Interviewer: A tryptophan stands out at this site, set in a strand near greasy loops and a helix of the target, a coenzyme Q-binding COQ10 START domain protein.

The target sequence: MASSFTVITRASVAREELFDLSLDIDAHLASMSASDERAIGGVTSGAIGLGETVTWRARHFGVWFTMTSRITALDRPARFVDDQTRGPFRSFRHEHVFEDDGDGGTVMTDTLTLASPVFGALAERLILVPYLRRLIVERNRHLVDALDAR

The starting binder: SISKEALLKILRKQLEKLEKRLEKIEKAMAEGGEDDEEAEDSEFKEKMLKQGIAVLKKLIRILEQ

The predicted pose of the binder on its target:
């Protein structure tokens, strides 16, 4: 059984800017500093596009993980999806949706759907999901702060 | 909300399951009979199980403090 959660983030910039920054590998790495994340394969810098992959190495709970993600849907500036193609999850999908807020800003909605063979359903829901939610909230805060500093 | 004791019970049970799965994979790999593709898949699964076991042990240690 898979777990799912959603994070909603509001920004004062146009959705094109936030969309494009969200596909930038360098911006992603900067936003994930707490896990010592590095891009070690595929598109390792600049913008990643439809069908392309990136392989991440990151540290969680004192353990290093390697994960390859592919952009499986891309509709600029409204939506893109990345899916794990190889890594520690049984399945992992991250949907990014960007909507105009009516005042020149953006509402960004991140929906993660995942299943871990390690945690079992209960520990996944109680420990892994809150942990991942916190990582996404921090990622999004960093992206918004970077755009606001421009 | 869930208690620390209930979380520890859940994590310890899961750890036991993963350790049993790891033992089975390692036994199958040691007995041979796998082609190169099957061996690579088994080695990946073994690595993932070892990483998961390390994570669960770390979480248990944190909760026991």

How do they meet?

Designer: The binder's first helix lies against the target's V118 and F119 loop and helical L122, L126 and I127. Its second helix covers target F61, the strand around W64, and R86 and P88. None of these binders has been made or assayed, so structures and binding effects alike are predictions. Each trial changes the incumbent, the best binder so far.

Interviewer: Does the first trial, L7S+L59Q, make the association less stable?

Designer: No, predicted stability is about the same, and the incumbent stays. The pose differs, though. First-helix L7 packs on target L126 and I127, while serine finds no steady partner. Second-helix L59 trades target F61 and F119 for a glutamine hydrogen bond to the L126 backbone. That rearrangement makes either change hard to judge.

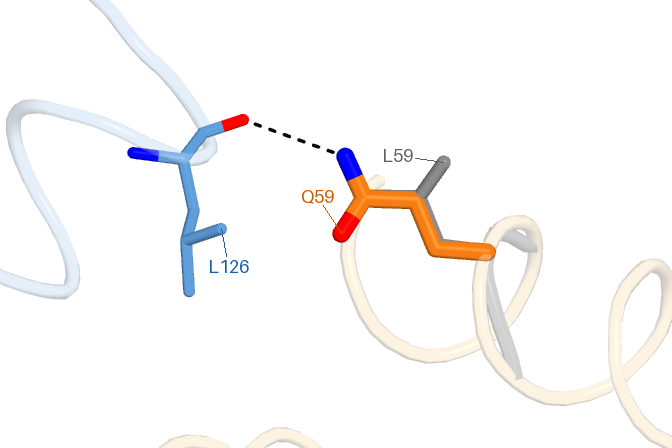
L59Q near target L126, with the old binder overlaid on the new pose, the old side chain gray, the new orange and target residues blue. In every panel, a dashed line is a polar contact in that particular model; the description keeps to bonds found in a majority of the models.

Interviewer: Tell me whether Q14V leaves binding better or worse.

Designer: Far worse, by prediction. First-helix Q14 hydrogen-bonds to the target's V118 backbone and packs on F119. Valine's short, nonpolar side chain cannot make that bond, which may explain why no reliable pose emerges.

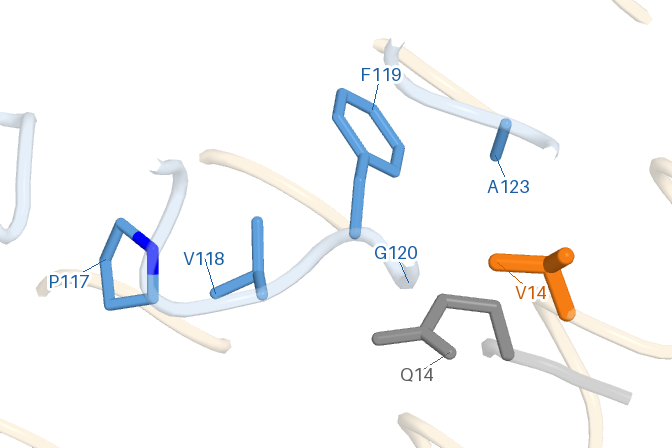
Q14V beside the target loop from P117 to G120.

Interviewer: Does K58R cost us any binding?

Designer: No, it gains predicted binding and becomes the incumbent. Second-helix K58 packs on target F61, whereas arginine only grazes F61 and G62, so local contacts don't explain the gain. Elsewhere, binder Q14 adds a hydrogen bond to the target's P117 backbone, which may help.

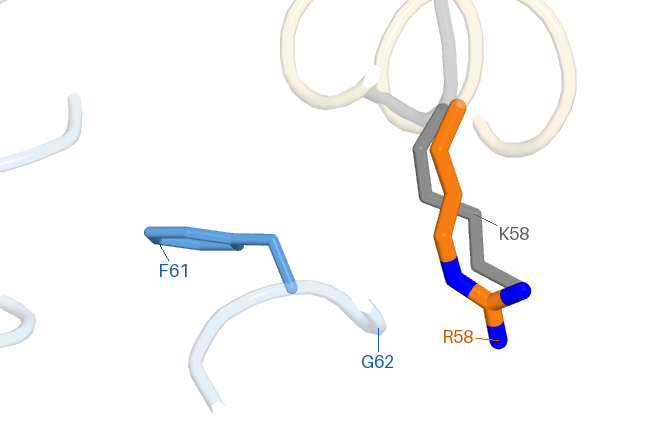
K58R with target F61 and G62.

Interviewer: Does F44W make the association less stable?

Designer: No, computed stability is similar, so we keep phenylalanine. Either ring, on the second helix, rests on target R86 and G87; the larger one finds no new partner.

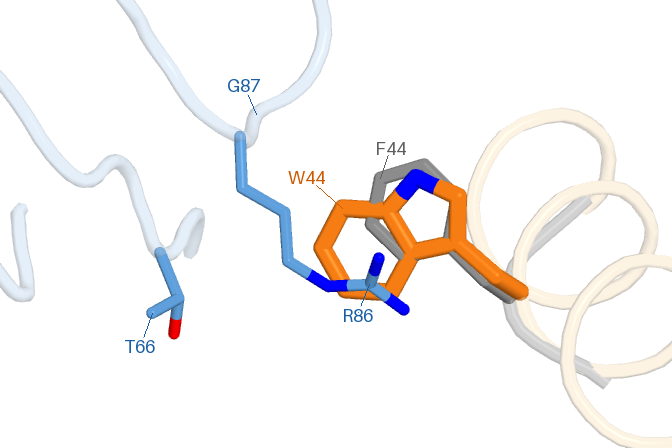
F44W with target T66, R86 and G87.

Interviewer: Is M48F better or worse than the incumbent?

Designer: Worse, in the prediction. Second-helix M48 packs on target P88, and phenylalanine reaches G87 as well. Despite that added contact, a bulky, rigid ring may fit poorly against this loop.

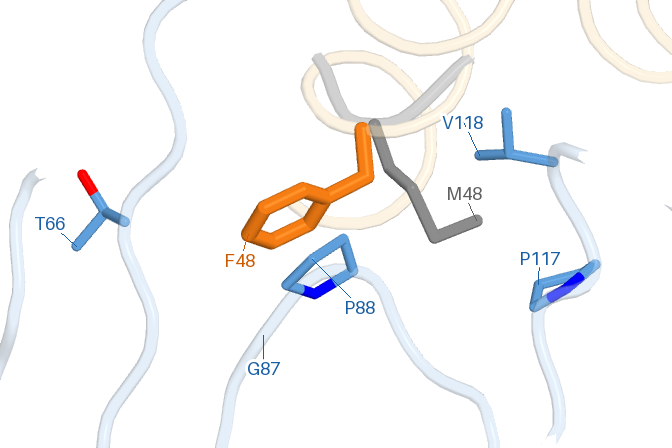
M48F near target G87, P88, P117 and V118.

Interviewer: Does R58Q cost us anything?

Designer: Yes, predicted binding is lost. Arginine brushes target F61 and G62, glutamine only F61. Binder Q14 also loses its bond to target P117, and binder F44 leaves target G87. Position 58 may therefore influence how the whole binder sits.

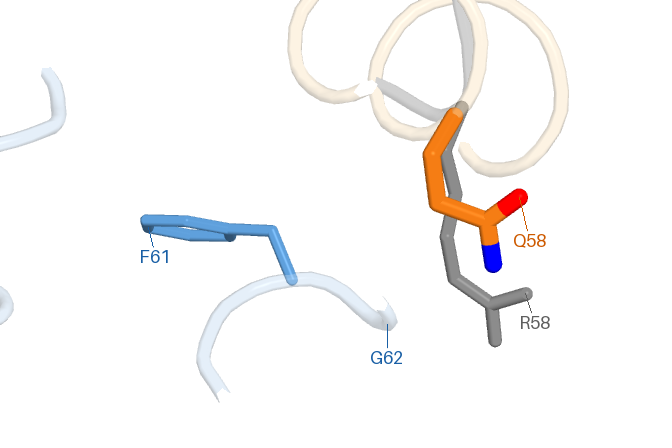
R58Q with target F61 and G62.

Interviewer: Does L56F destabilize the association?

Designer: No, it is predicted to become more stable, and this is the new incumbent. In the outgoing one, second-helix L56 hardly reaches target V118. Phenylalanine packs on target F119 and A123, plausibly filling a hydrophobic gap. Other contacts shift: binder R21 replaces Q14 in bonding to the target's P117 backbone, binder M48 packs on P117, and binder L59 leaves target F119.

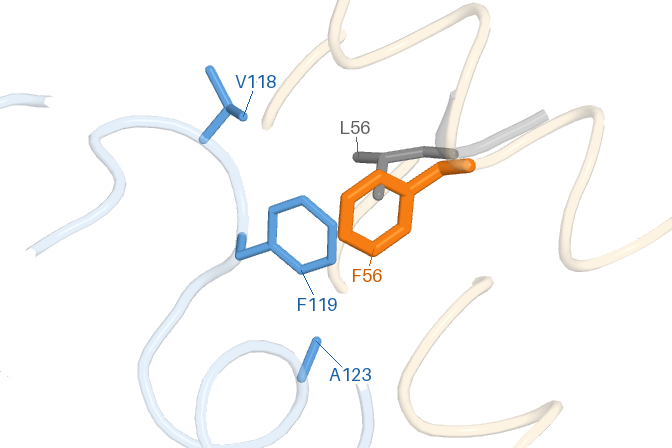
L56F with target V118, F119 and A123.

Interviewer: Tell me whether Q14M binds better or worse.

Designer: Far worse, as modelled. Glutamine's bond to the target's V118 backbone and its packing on F119 give way to glancing contact with V118, F119 and G120. Binder F56 also loses target A123. Methionine has the reach but no amide, which suggests that the hydrogen bond matters.

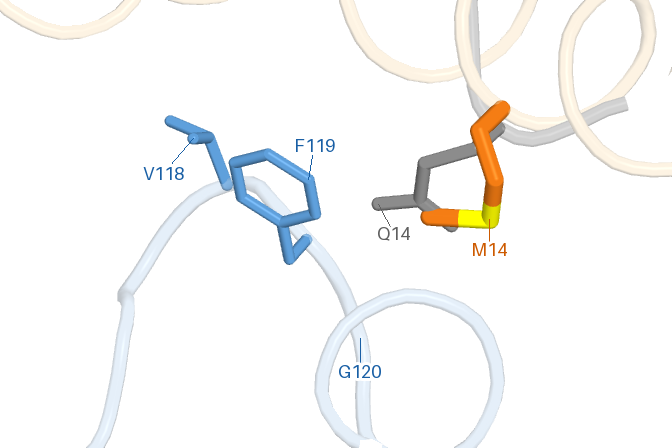
Q14M with target V118, F119 and G120.

Interviewer: Is there any cost to I10M?

Designer: None; predicted binding holds, and isoleucine stays. Both side chains pack from the first helix onto target L122 and A123, so this nonpolar patch seems to accept either shape.

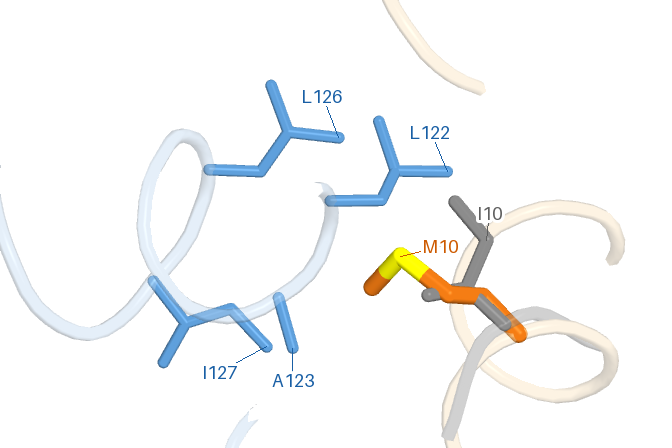
I10M near target L122, A123, L126 and I127.

Interviewer: Does Q51I make the association less stable?

Designer: Yes, far less stable by prediction. Second-helix Q51 packs on target V63 and F65 and hydrogen-bonds to the backbone of W64. Isoleucine cannot offer that bond, and it ends up on target F61 in a different pose. The glutamine probably helps hold the helix in register with the strand.

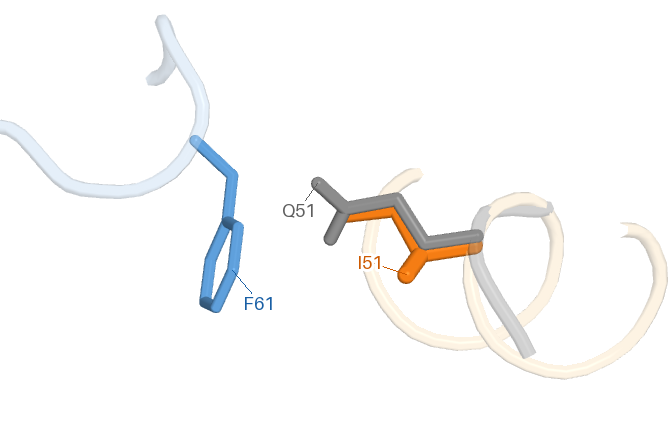
Q51I near target F61, with the old binder overlaid on the new pose.

Interviewer: Does L11M leave binding better or worse?

Designer: Worse, the prediction says. Leucine and methionine both pack from the first helix onto target I127, but with methionine, binder L59 loses its own contact with I127. The longer chain may disturb that shared packing.

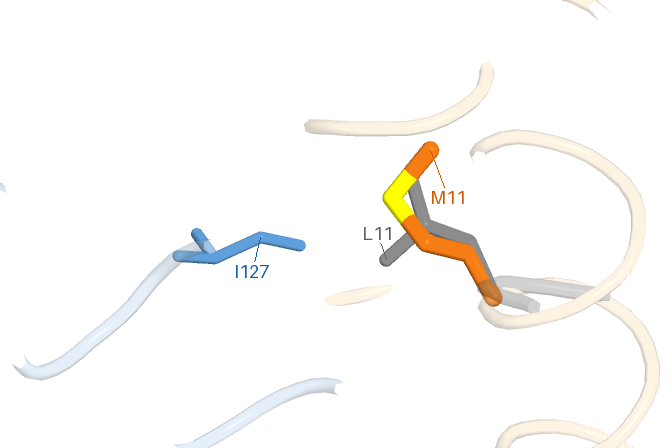
L11M with target I127.

Interviewer: Does L11G+F56Y cost us binding?

Designer: Yes, the predicted loss is large, and no trustworthy pose remains. Glycine removes the side chain that covers target I127 and tends to loosen a helix. Tyrosine adds a hydroxyl to the ring that meets target F119 and A123. Either change, or both, could be responsible.

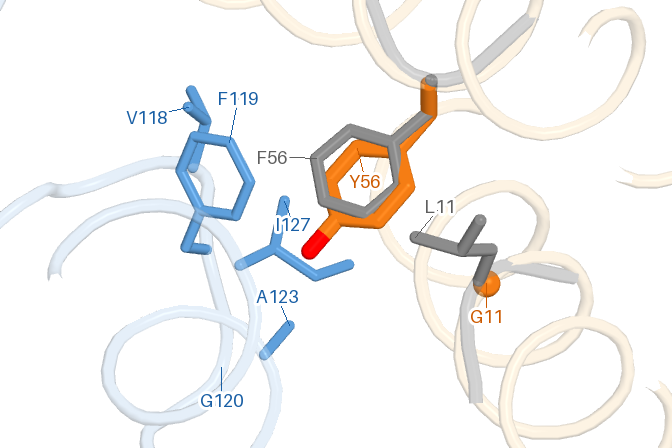
L11G+F56Y near target V118, F119, A123 and I127.

Interviewer: Is the association less stable with L59T?

Designer: Yes, computed stability falls sharply. Leucine packs on target F61 and I127, while threonine scarcely reaches them, and new packing of binder R58 on target G62 doesn't compensate. The earlier glutamine here came with another change and another pose; in this pose, leucine's nonpolar reach seems important.

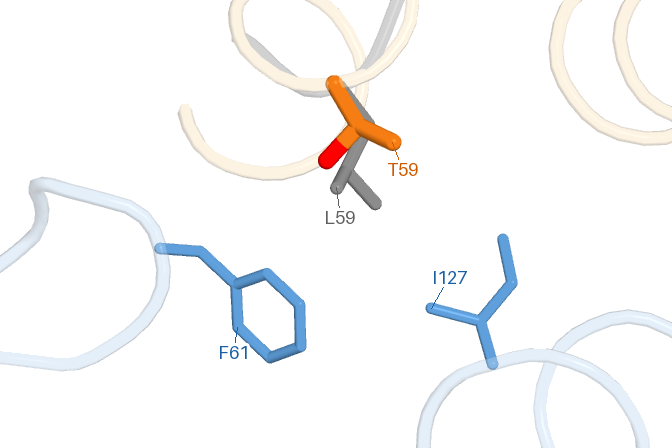
L59T with target F61 and I127.

Interviewer: Tell me whether L11I is better or worse.

Designer: Neither; predicted binding looks about equal, so leucine stays. Isoleucine keeps the contact with target I127, and binder M48 picks up target V118. A branched side chain of leucine's size appears to suit this spot better than methionine.

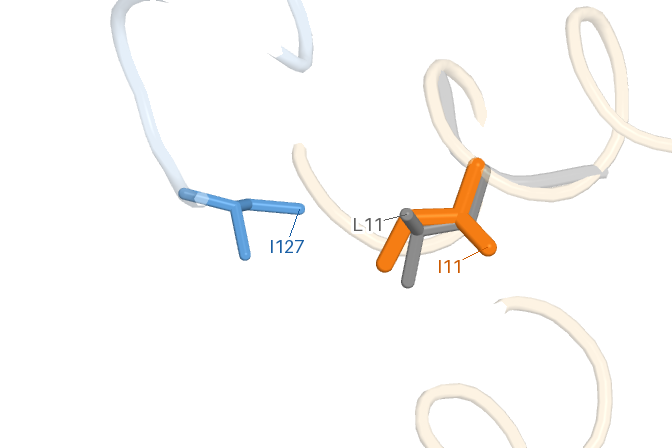
L11I with target I127.

Interviewer: Do we lose anything with Q51R?

Designer: Yes, predicted binding drops, though less than with isoleucine. Arginine keeps the packing on target V63 and F65 and the bond to the W64 backbone, and binder M48 gains target V118. The contacts don't explain the loss; perhaps a long, charged group is uncomfortable on this greasy strand.

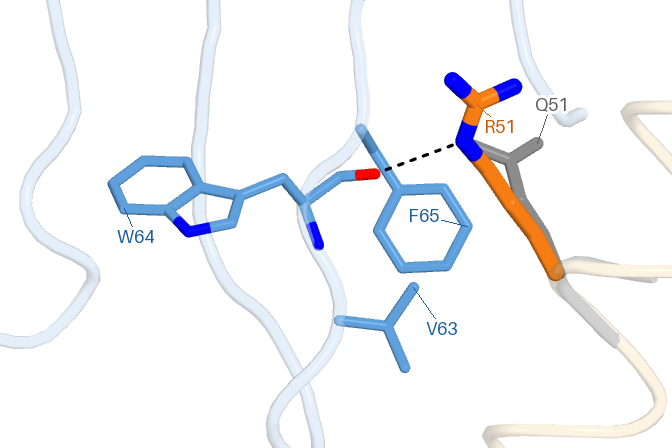
Q51R with target V63, W64 and F65.

Interviewer: Does Q14H make the association less stable?

Designer: Yes, it is modelled as less stable, though less drastically than with valine or methionine. Histidine still packs on target F119 and extends the backbone bonding from V118 to F119 and G120. Extra bonds evidently don't guarantee a gain. Its polarity may limit the damage, while its rigid ring may fit less well than glutamine.

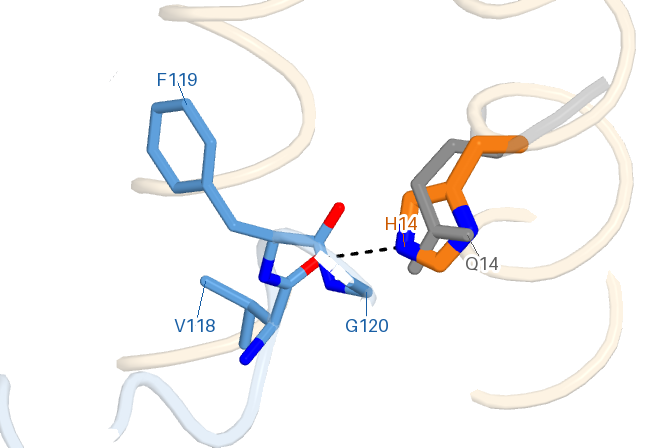
Q14H with target V118, F119 and G120.

Interviewer: Does F44H+M48V leave the binder better or worse?

Designer: Better by prediction, and it becomes the incumbent. Where F44 packs on target R86 alone, histidine also packs on G87 and hydrogen-bonds to its backbone. Position 48 moves from target P117 to P88, and binder E40 gains a salt bridge with target R86. Smaller side chains may let the helix settle against this loop, but neither change can take the credit alone.

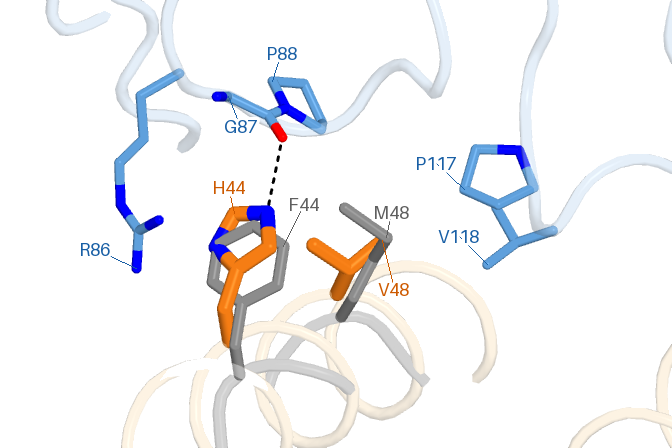
F44H+M48V near target R86, G87, P88, P117 and V118.

Interviewer: Does L18N+K47I cost us anything?

Designer: No, predicted binding holds, and the incumbent stays. On the first helix, asparagine keeps leucine's packing on target V118 and adds a bond to its backbone. Second-helix position 47 has no lasting target contact either way. Binder L49 gains target V118 and binder R58 gains target G62, without a net benefit.

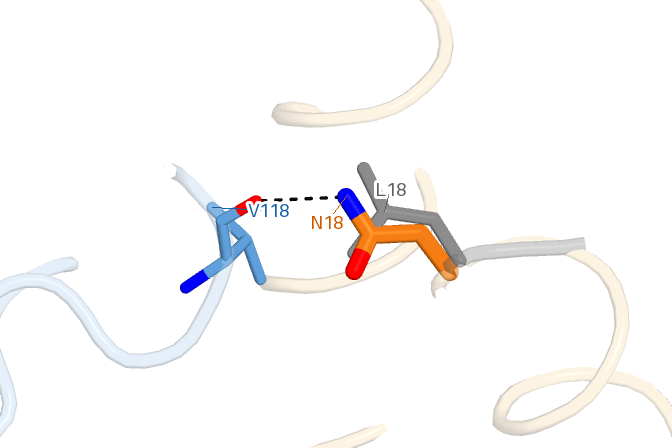
L18N with target V118.

Interviewer: Does E40D make the association less stable?

Designer: No, computed stability is about the same, so glutamate stays. Either acid reaches from the second helix to form a salt bridge with target R86. With aspartate, binder R58 also sits near the target's similarly charged R59, a possible repulsion.

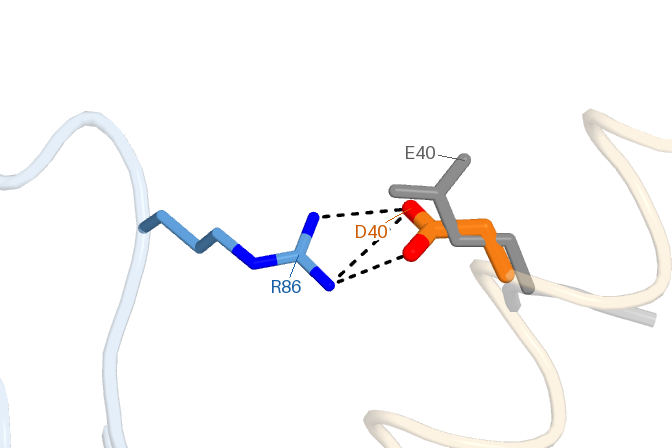
E40D with target R86.

Interviewer: Which design comes out best?

Designer: The one carrying F44H+M48V+L56F+K58R. It is predicted to bind far better than the start, with a confidently modelled interface.

Its sequence: SISKEALLKILRKQLEKLEKRLEKIEKAMAEGGEDDEEAEDSEHKEKVLKQGIAVFKRLIRILEQ

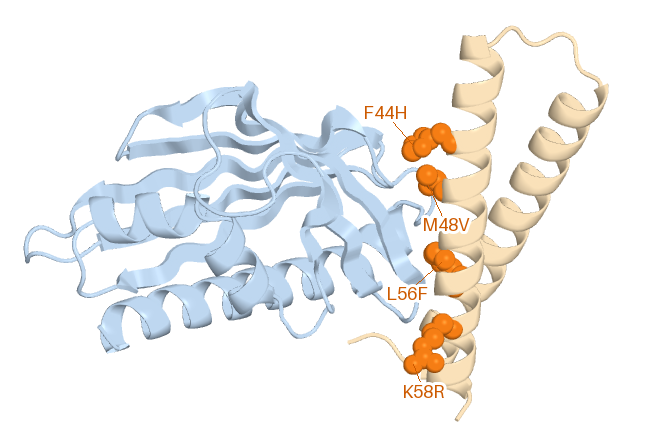
The final complex, with the target pale blue, the binder pale orange and side chains that differ from the start as orange spheres.

Interviewer: What does this target want from a binder?

Designer: The predictions favor polar anchors to its backbone, surrounded by well-fitted hydrophobic packing. Binder Q14 bonds to target V118, and binder Q51 to target W64. Glutamine beats every replacement tried at both, and nonpolar substitutes fare worst.

For packing, they favor binder F56 on target F119 and A123, binder L59 on target F61 and I127, and leucine or isoleucine at binder position 11, also on I127. Binder I10 and V55 add nonpolar cover, though V55 is never varied. Near target R86 to P88, they favor the binder's H44 and V48 as a pair, with either acid at 40. Arginine is preferred at 58, despite little direct contact.

They argue against methionine at 11, phenylalanine at 48, threonine at 59 and the L11G+F56Y pair, and against assuming that an extra contact improves predicted binding.